Q: A helical tyrosine, flanked by asparagine and serine, marks this site on Halococcus cytidine deaminase. The target sequence is: MDDEDLLAAAREATANAHVPYSEYRVGAALEAADGTVFTGCNIENANYSNSLHAEEVALSEAVKTGHREFTGIAVTSSERDGVLPCGMCRQTLSEFCEDDFRVVCDEAEGVVEYELGDLLPDAISADTLGK

The starting antibody Fv, numbered sequentially along each chain, is: VH: QVQLVQSGAEVKKPGSSVKVSCKASGYDFDYFLINWVRQAPGQGLEWIGQILAKNGITNYNAKFQGRVTITVDKSTTTAYMELSSLRSEDTAVYFCAGFDLPEQIHYFAYWGQGTTVTVSS VL: DIQMTQSPSSLSASVGDRVTITCKASQDIDYNLAWYQQKPGKAPKFLIYYASLLDWGVPDRFSGSGSGTDFTLTISSLQPEDFATYFCQQNYDTPYTFGQGTKLEIK

The predicted pose of the binder on its target:
Amino acid sequence: MDDEDLLAAAREATANAHVPYSEYRVGAALEAADGTVFTGCNIENANYSNSLHAEEVALSEAVKTGHREFTGIAVTSSERDGVLPCGMCRQTLSEFCEDDFRVVCDEAEGVVEYELGDLLPDAISADTLGK
Amino acid sequence: QVQLVQSGAEVKKPGSSVKVSCKASGYDFDYFLINWVRQAPGQGLEWIGQILAKNGITNYNAKFQGRVTITVDKSTTTAYMELSSLRSEDTAVYFCAGFDLPEQIHYFAYWGQGTTVTVSS
Amino acid sequence: DIQMTQSPSSLSASVGDRVTITCKASQDIDYNLAWYQQKPGKAPKFLIYYASLLDWGVPDRFSGSGSGTDFTLTISSLQPEDFATYFCQQNYDTPYTFGQGTKLEIK
Repeated sequence: MDDEDLLAAAREATANAHVPYSEYRVGAALEAADGTVFTGCNIENANYSNSLHAEEVALSEAVKTGHREFTGIAVTSSERDGVLPCGMCRQTLSEFCEDDFRVVCDEAEGVVEYELGDLLPDAISADTLGK
Repeated sequence: QVQLVQSGAEVKKPGSSVKVSCKASGYDFDYFLINWVRQAPGQGLEWIGQILAKNGITNYNAKFQGRVTITVDKSTTTAYMELSSLRSEDTAVYFCAGFDLPEQIHYFAYWGQGTTVTVSS
Repeated sequence: DIQMTQSPSSLSASVGDRVTITCKASQDIDYNLAWYQQKPGKAPKFLIYYASLLDWGVPDRFSGSGSGTDFTLTISSLQPEDFATYFCQQNYDTPYTFGQGTKLEIK
């Protein structure tokens, strides 16, 4: 799936967000190695810090259905451009994804692609914890 | 760049009220989650409460419920914390702190410089 | 309320030393822990979030670890600017609570 189609899936996912407190909607689209796309949206509660992030919702669906290998994710908001996974979500993605896993977002100048390794160069890993 | 600038020091008598301001700049004020935290002399930090600027939804530490009111003025991008029925143990530095919700780092990434409130007879 | 207990309360060390500060939560808070640095007369400075992730611009001599109830801040080689008070903070549940602080002094 190309970056524009993946991003379009992420945008469509924002419609189902549960955000009664902030009204800040986020959507994510995660592509598995077999081409299957899993979507997620944020699920907010009154304690903002315990809200579920769109990226984690998408990953949870993928893992629940037996997928473990992924090629890219798109993240977007109905409210802003330039939305990237937060540090926590980047760390969670690194449990399943290589440094060259693509991260797609909207920017003012168009669709932009990053590599996960460039966004999280000092991530805690199994190697760090196992030492 | 997010900046939080607070009002100046206050000296108050017991039983009175104080209202501290926190002017925010450098971001979309609607999505800033503004918290108030205090630090008594030589002591640790104590969370008072928070407000979301977009809609004014507040959450207070129960210790302060009934004495604290947190508000925002969107036109000036300023948050306020008012503490009533002041006692000597309310003497502290009061900080505003918070983060921009879209950044999804739900910790106090940005801090005001602090406002010293002294309660004495 | 979730109680956060730091140790030690104070610590004397020399430039170049490795120091370790611990923080214990009264209940499981998963990874919902931050570390802050505070110098006298200044506001706290955000260092680490989600137990181990460095804020932008924080030197890599700072590291955090732990989960659940036991957390550690490590400074691998102390610099003169690192002498300060350090606080942990949980954001797992309201009221958000802080450790009592660890004062790191120059020997």

How are its mutants judged?

A: Both the structures and the outcomes are computed from a modelled interface, not measured.

Q: The start has no reliable pose, so its contacts are unknown. How does binding shift, if at all, with heavy-chain L52F and K54R?

A: It isn't predicted to shift. The pose stays uncertain, and the start remains the baseline.

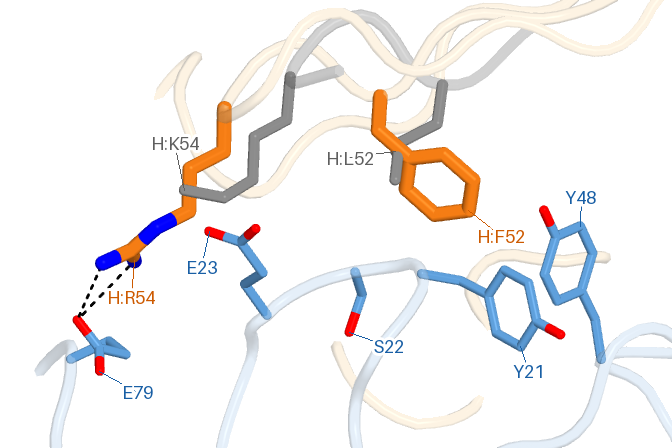
Heavy-chain L52F and K54R, old side chains gray and new orange, with target Y21, S22 and E23 in blue. Throughout, dashed lines are the polar contacts of just the one model drawn; the text goes by what most predictions agree on, which may be fewer bonds.

Q: Would heavy-chain L101I, in CDR-H3, help or hurt?

A: Help, by prediction, and it becomes the baseline. A pose emerges with I101 against target S22, Y24 and Y48. Isoleucine branches nearer the backbone, which may fit these tyrosines better.

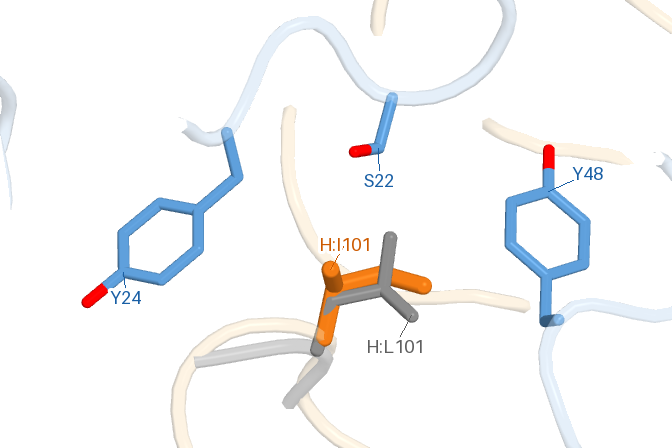
Heavy-chain L101I with target S22, Y24 and Y48.

Q: Light-chain T94, in CDR-L3, grazes target N47. Does T94Y make a weaker binder?

A: Not weaker, just equivalent in the model, so it isn't kept. The tyrosine rests on N47 and hydrogen-bonds to the target's A46 backbone, without evident benefit.

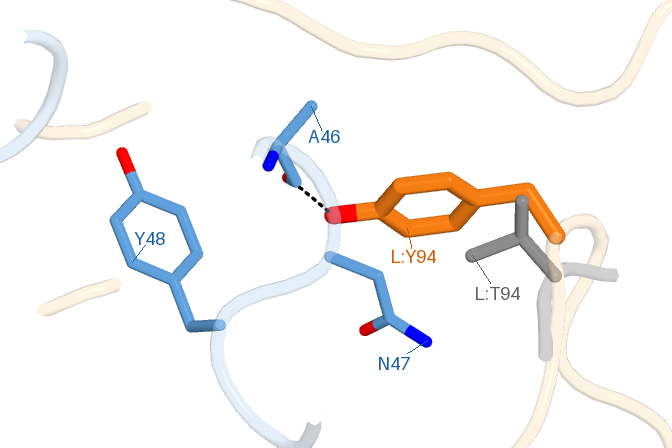
Light-chain T94Y with target A46 and N47.

Q: Heavy-chain I101 meets target S22, Y24 and Y48, while heavy-chain H106 contacts target Y48 and S49, hydrogen-bonding to the former's backbone. Should I101L with H106G bind worse?

A: Yes, far worse than the baseline, by prediction. No dependable pose remains. Restoring leucine probably undoes the earlier gain, and glycine may loosen the loop.

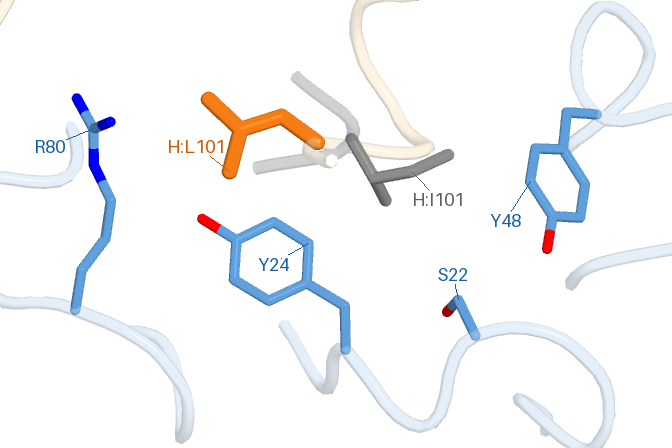
Heavy-chain I101L with target S22, Y24 and Y48.

Q: Heavy-chain Y31, in CDR-H1, lies against target Y24 and E79. Does Y31F improve binding, or is it a liability?

A: Neither; it's predicted neutral, and the baseline stands. Both contacts persist, suggesting the hydroxyl is dispensable, and heavy-chain D28 gains a salt bridge with target R80.

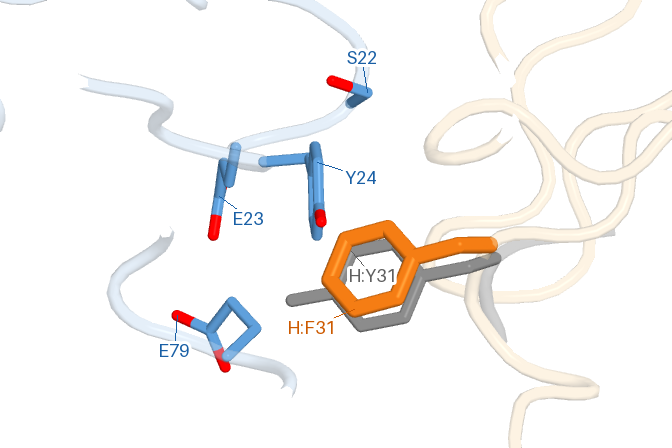
Heavy-chain Y31F with target Y24 and E79.

Q: Light-chain Y50 contacts target M88, and light-chain Y92's backbone hydrogen-bonds to target N47 and N50. Which way does affinity move with Y50W and Y92F, plus heavy-chain Y31S?

A: Sharply downward in the prediction, with no trustworthy pose. Losing the heavy-chain ring beside target Y24 could matter, but the three mutations can't be separated.

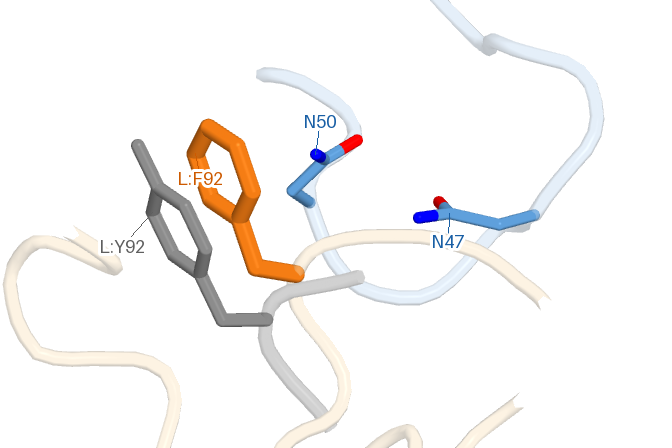
Light-chain Y92F with target N47 and N50.

Q: Light-chain framework residue Y49 brushes target G87 and M88, and light-chain S52 makes no lasting contact. How does binding shift with Y49R and S52H?

A: Predicted binding shifts far downward, and the pose becomes uncertain. Arginine's charge may suit that nonpolar patch poorly, though the histidine could contribute.

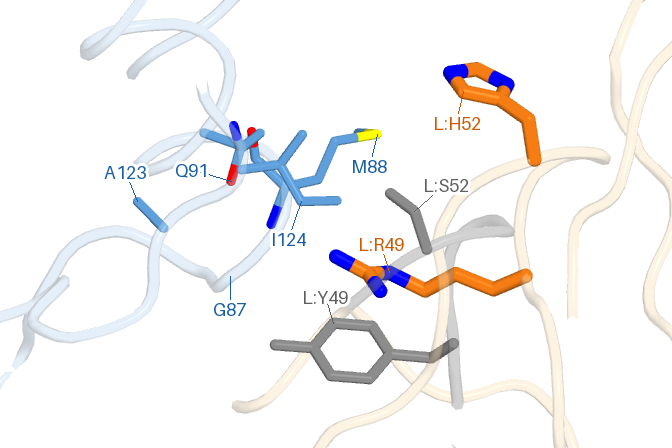
Light-chain Y49R and S52H with target G87, M88 and Q91.

Q: Heavy-chain Q104 touches target H53, heavy-chain H106 meets target Y48 and S49, and light-chain L53 covers target G87, M88 and Q91. Would Q104R, H106Y and L53I help or hurt?

A: Help, the model says, making this the baseline. R104 lies against target V26 and H53, forms a salt bridge with E55 and hydrogen-bonds to L84's backbone. Y106 keeps the packing without the backbone bond, and I53 loses target Q91. The new charge pair plausibly helps, but no mutation is isolated.

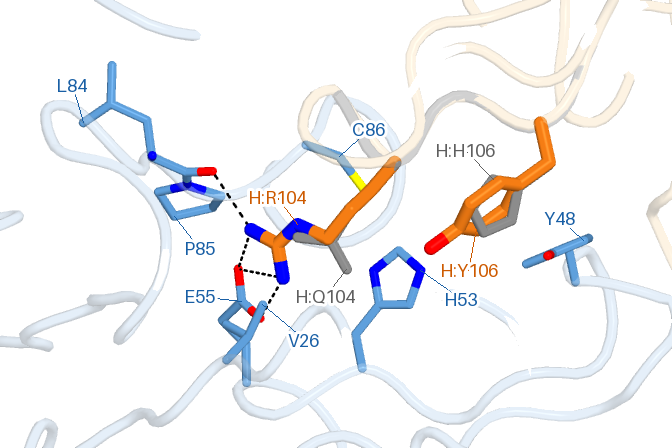
Heavy-chain Q104R and H106Y with target V26, Y48, H53, E55 and L84.

Q: Heavy-chain Y106 now rests on target Y48 and S49, while light-chain Y49 skims target G87 and M88. Do Y106L and Y49V weaken binding?

A: Yes, binding is predicted to weaken. L106 holds target S49, adding a backbone hydrogen bond, but loses Y48, and V49 makes no stable contact. The smaller side chains probably cover too little surface.

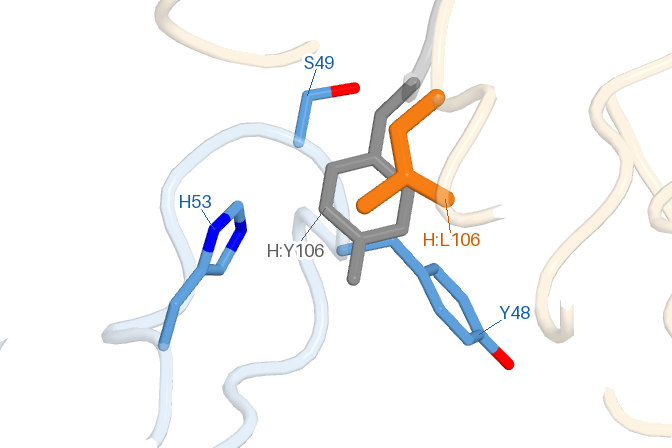
Heavy-chain Y106L with target Y48, S49 and H53.

Q: Light-chain N32, in CDR-L1, just reaches target S49 and N50. Should N32F bind worse when combined with heavy-chain Y31L and Y106T, which replace the rings on target Y24 and Y48?

A: Yes, it's expected to bind worse than the baseline. F32 settles against target N50, but L31 loses target E79 and T106 loses target Y48. The missing rings may outweigh the added one.

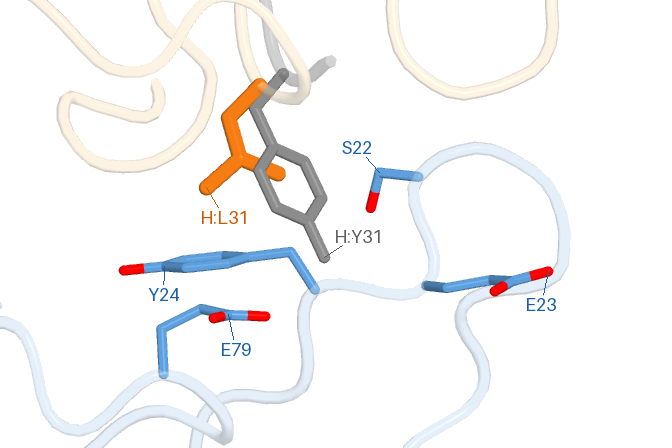
Heavy-chain Y31L with target Y24 and E79.

Q: Heavy-chain R104 pairs with target E55, and heavy-chain Y31 meets target Y24 and E79. Are R104W and Y31N, with S52M at a light-chain position lacking steady contact, an improvement or a liability?

A: A predicted liability, with no reliable pose. Tryptophan cannot replace the salt bridge, which may explain part of the drop.

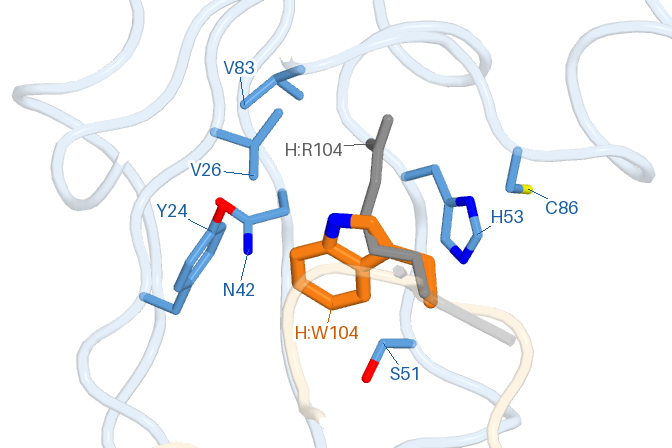
Heavy-chain R104W with target V26, H53 and C86.

Q: Heavy-chain L33 touches target Y48, heavy-chain D100 forms a salt bridge with target R80, and light-chain Y50 meets target M88. Which way do L33I, D100Y and Y50W shift affinity?

A: Upward; predicted affinity rises, and all three join the baseline. I33 and W50 keep their partners, while Y100 only grazes R80. Heavy-chain I57 now meets target Y21, and light-chain N91 and Y96 gain hydrogen bonds to target N47. Better overall seating may repay the lost bridge.

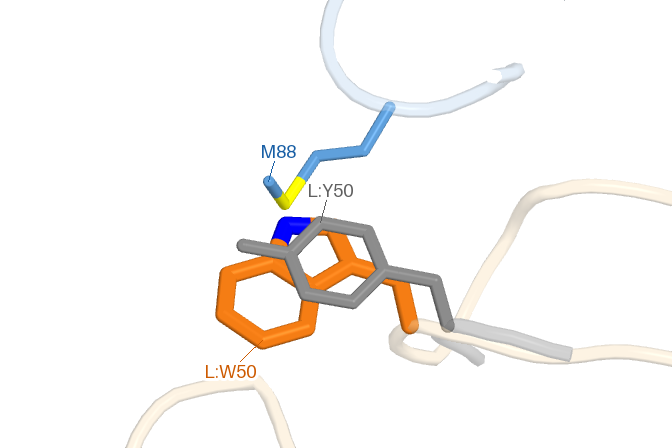
Light-chain Y50W with target M88.

Q: Heavy-chain Y100 grazes target R80, heavy-chain I101 sits against target S22, Y24 and Y48, and light-chain I53 covers target G87 and M88. How does binding shift with Y100T, I101D and I53N?

A: It shifts steeply downward in the model, leaving no dependable pose. Polar replacements probably spoil the hydrophobic packing, and burying aspartate is generally costly.

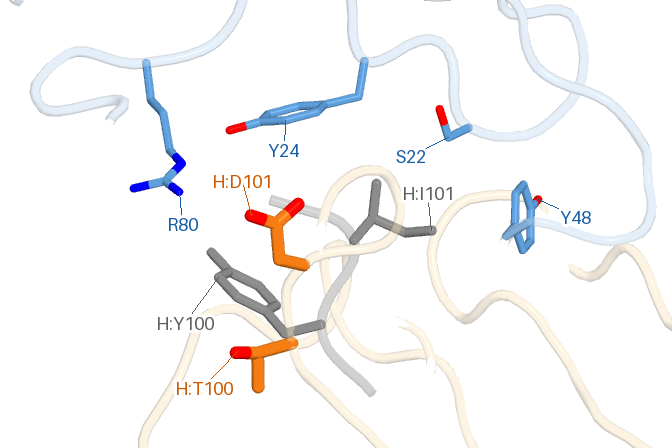
Heavy-chain Y100T and I101D with target Y24, Y48 and R80.

Q: In this baseline, heavy-chain Y31 contacts only target Y24, and light-chain T94 has no steady partner. Would Y31F with T94Y help or hurt?

A: Help, by prediction, so both are kept. F31 contacts target Y24 and E79, while Y94 rests on target N47 and hydrogen-bonds to A46's backbone. Heavy-chain D28, however, nears the like-charged target E79. Each mutation was neutral alone, so the gain may depend on their pairing or the changed baseline.

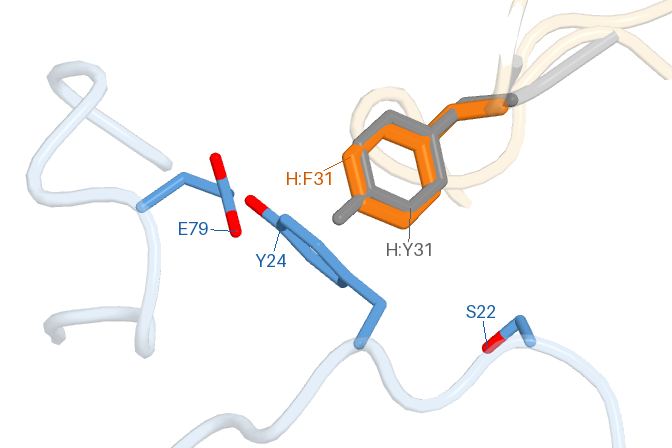
Heavy-chain Y31F with target S22, Y24 and E79.

Q: Light-chain Y94 holds target A46 and N47, and light-chain N32 still brushes target S49 and N50. Do N32L and Y94I make a weaker binder?

A: Yes, a much weaker one, by prediction. L32 meets target S49, but I94 loses the A46 bond and scarcely reaches N47. Heavy-chain Y106 also loses a hydrogen bond to target H53, suggesting a wider disturbance.

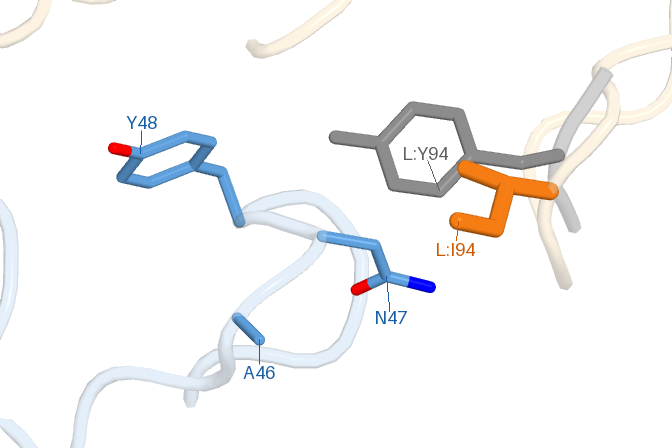
Light-chain Y94I with target A46 and N47.

Q: Which design comes out best?

A: The one with heavy-chain Y31F, L33I, D100Y, L101I, Q104R and H106Y, and light-chain Y50W, L53I and T94Y. It is predicted to bind far better than the start, with moderate confidence in its interface. Its sequence is: VH: QVQLVQSGAEVKKPGSSVKVSCKASGYDFDFFIINWVRQAPGQGLEWIGQILAKNGITNYNAKFQGRVTITVDKSTTTAYMELSSLRSEDTAVYFCAGFYIPERIYYFAYWGQGTTVTVSS VL: DIQMTQSPSSLSASVGDRVTITCKASQDIDYNLAWYQQKPGKAPKFLIYWASILDWGVPDRFSGSGSGTDFTLTISSLQPEDFATYFCQQNYDYPYTFGQGTKLEIK

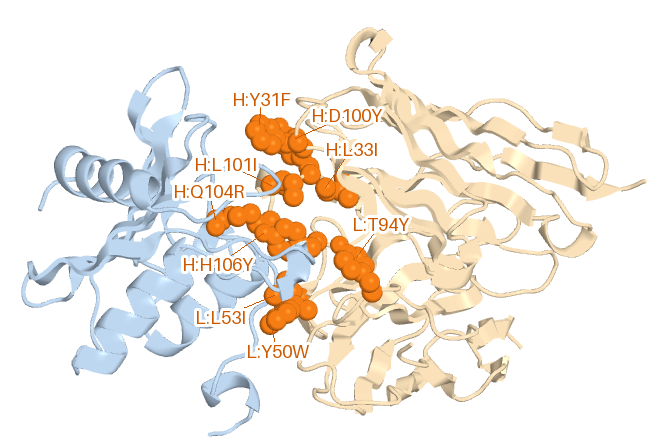
The final complex, target pale blue and binder pale orange, with mutated side chains as orange spheres.

Q: What does this target want from a binder?

A: The predictions favor a heavy-chain CDR-H3 with isoleucine at 101 against target Y24 and Y48, arginine at 104 reaching target E55, and a ring at 106 beside target Y48. They also favor an aromatic at heavy-chain 31, hydrophobic side chains at light-chain 49, 50 and 53 over target G87 and M88, and CDR-L3 hydrogen bonds around target A46 and N47, including one from light-chain Y94. They disfavor replacing those rings with smaller side chains, removing the arginine, or putting charge into the hydrophobic contacts, though most of that evidence comes from combined mutations.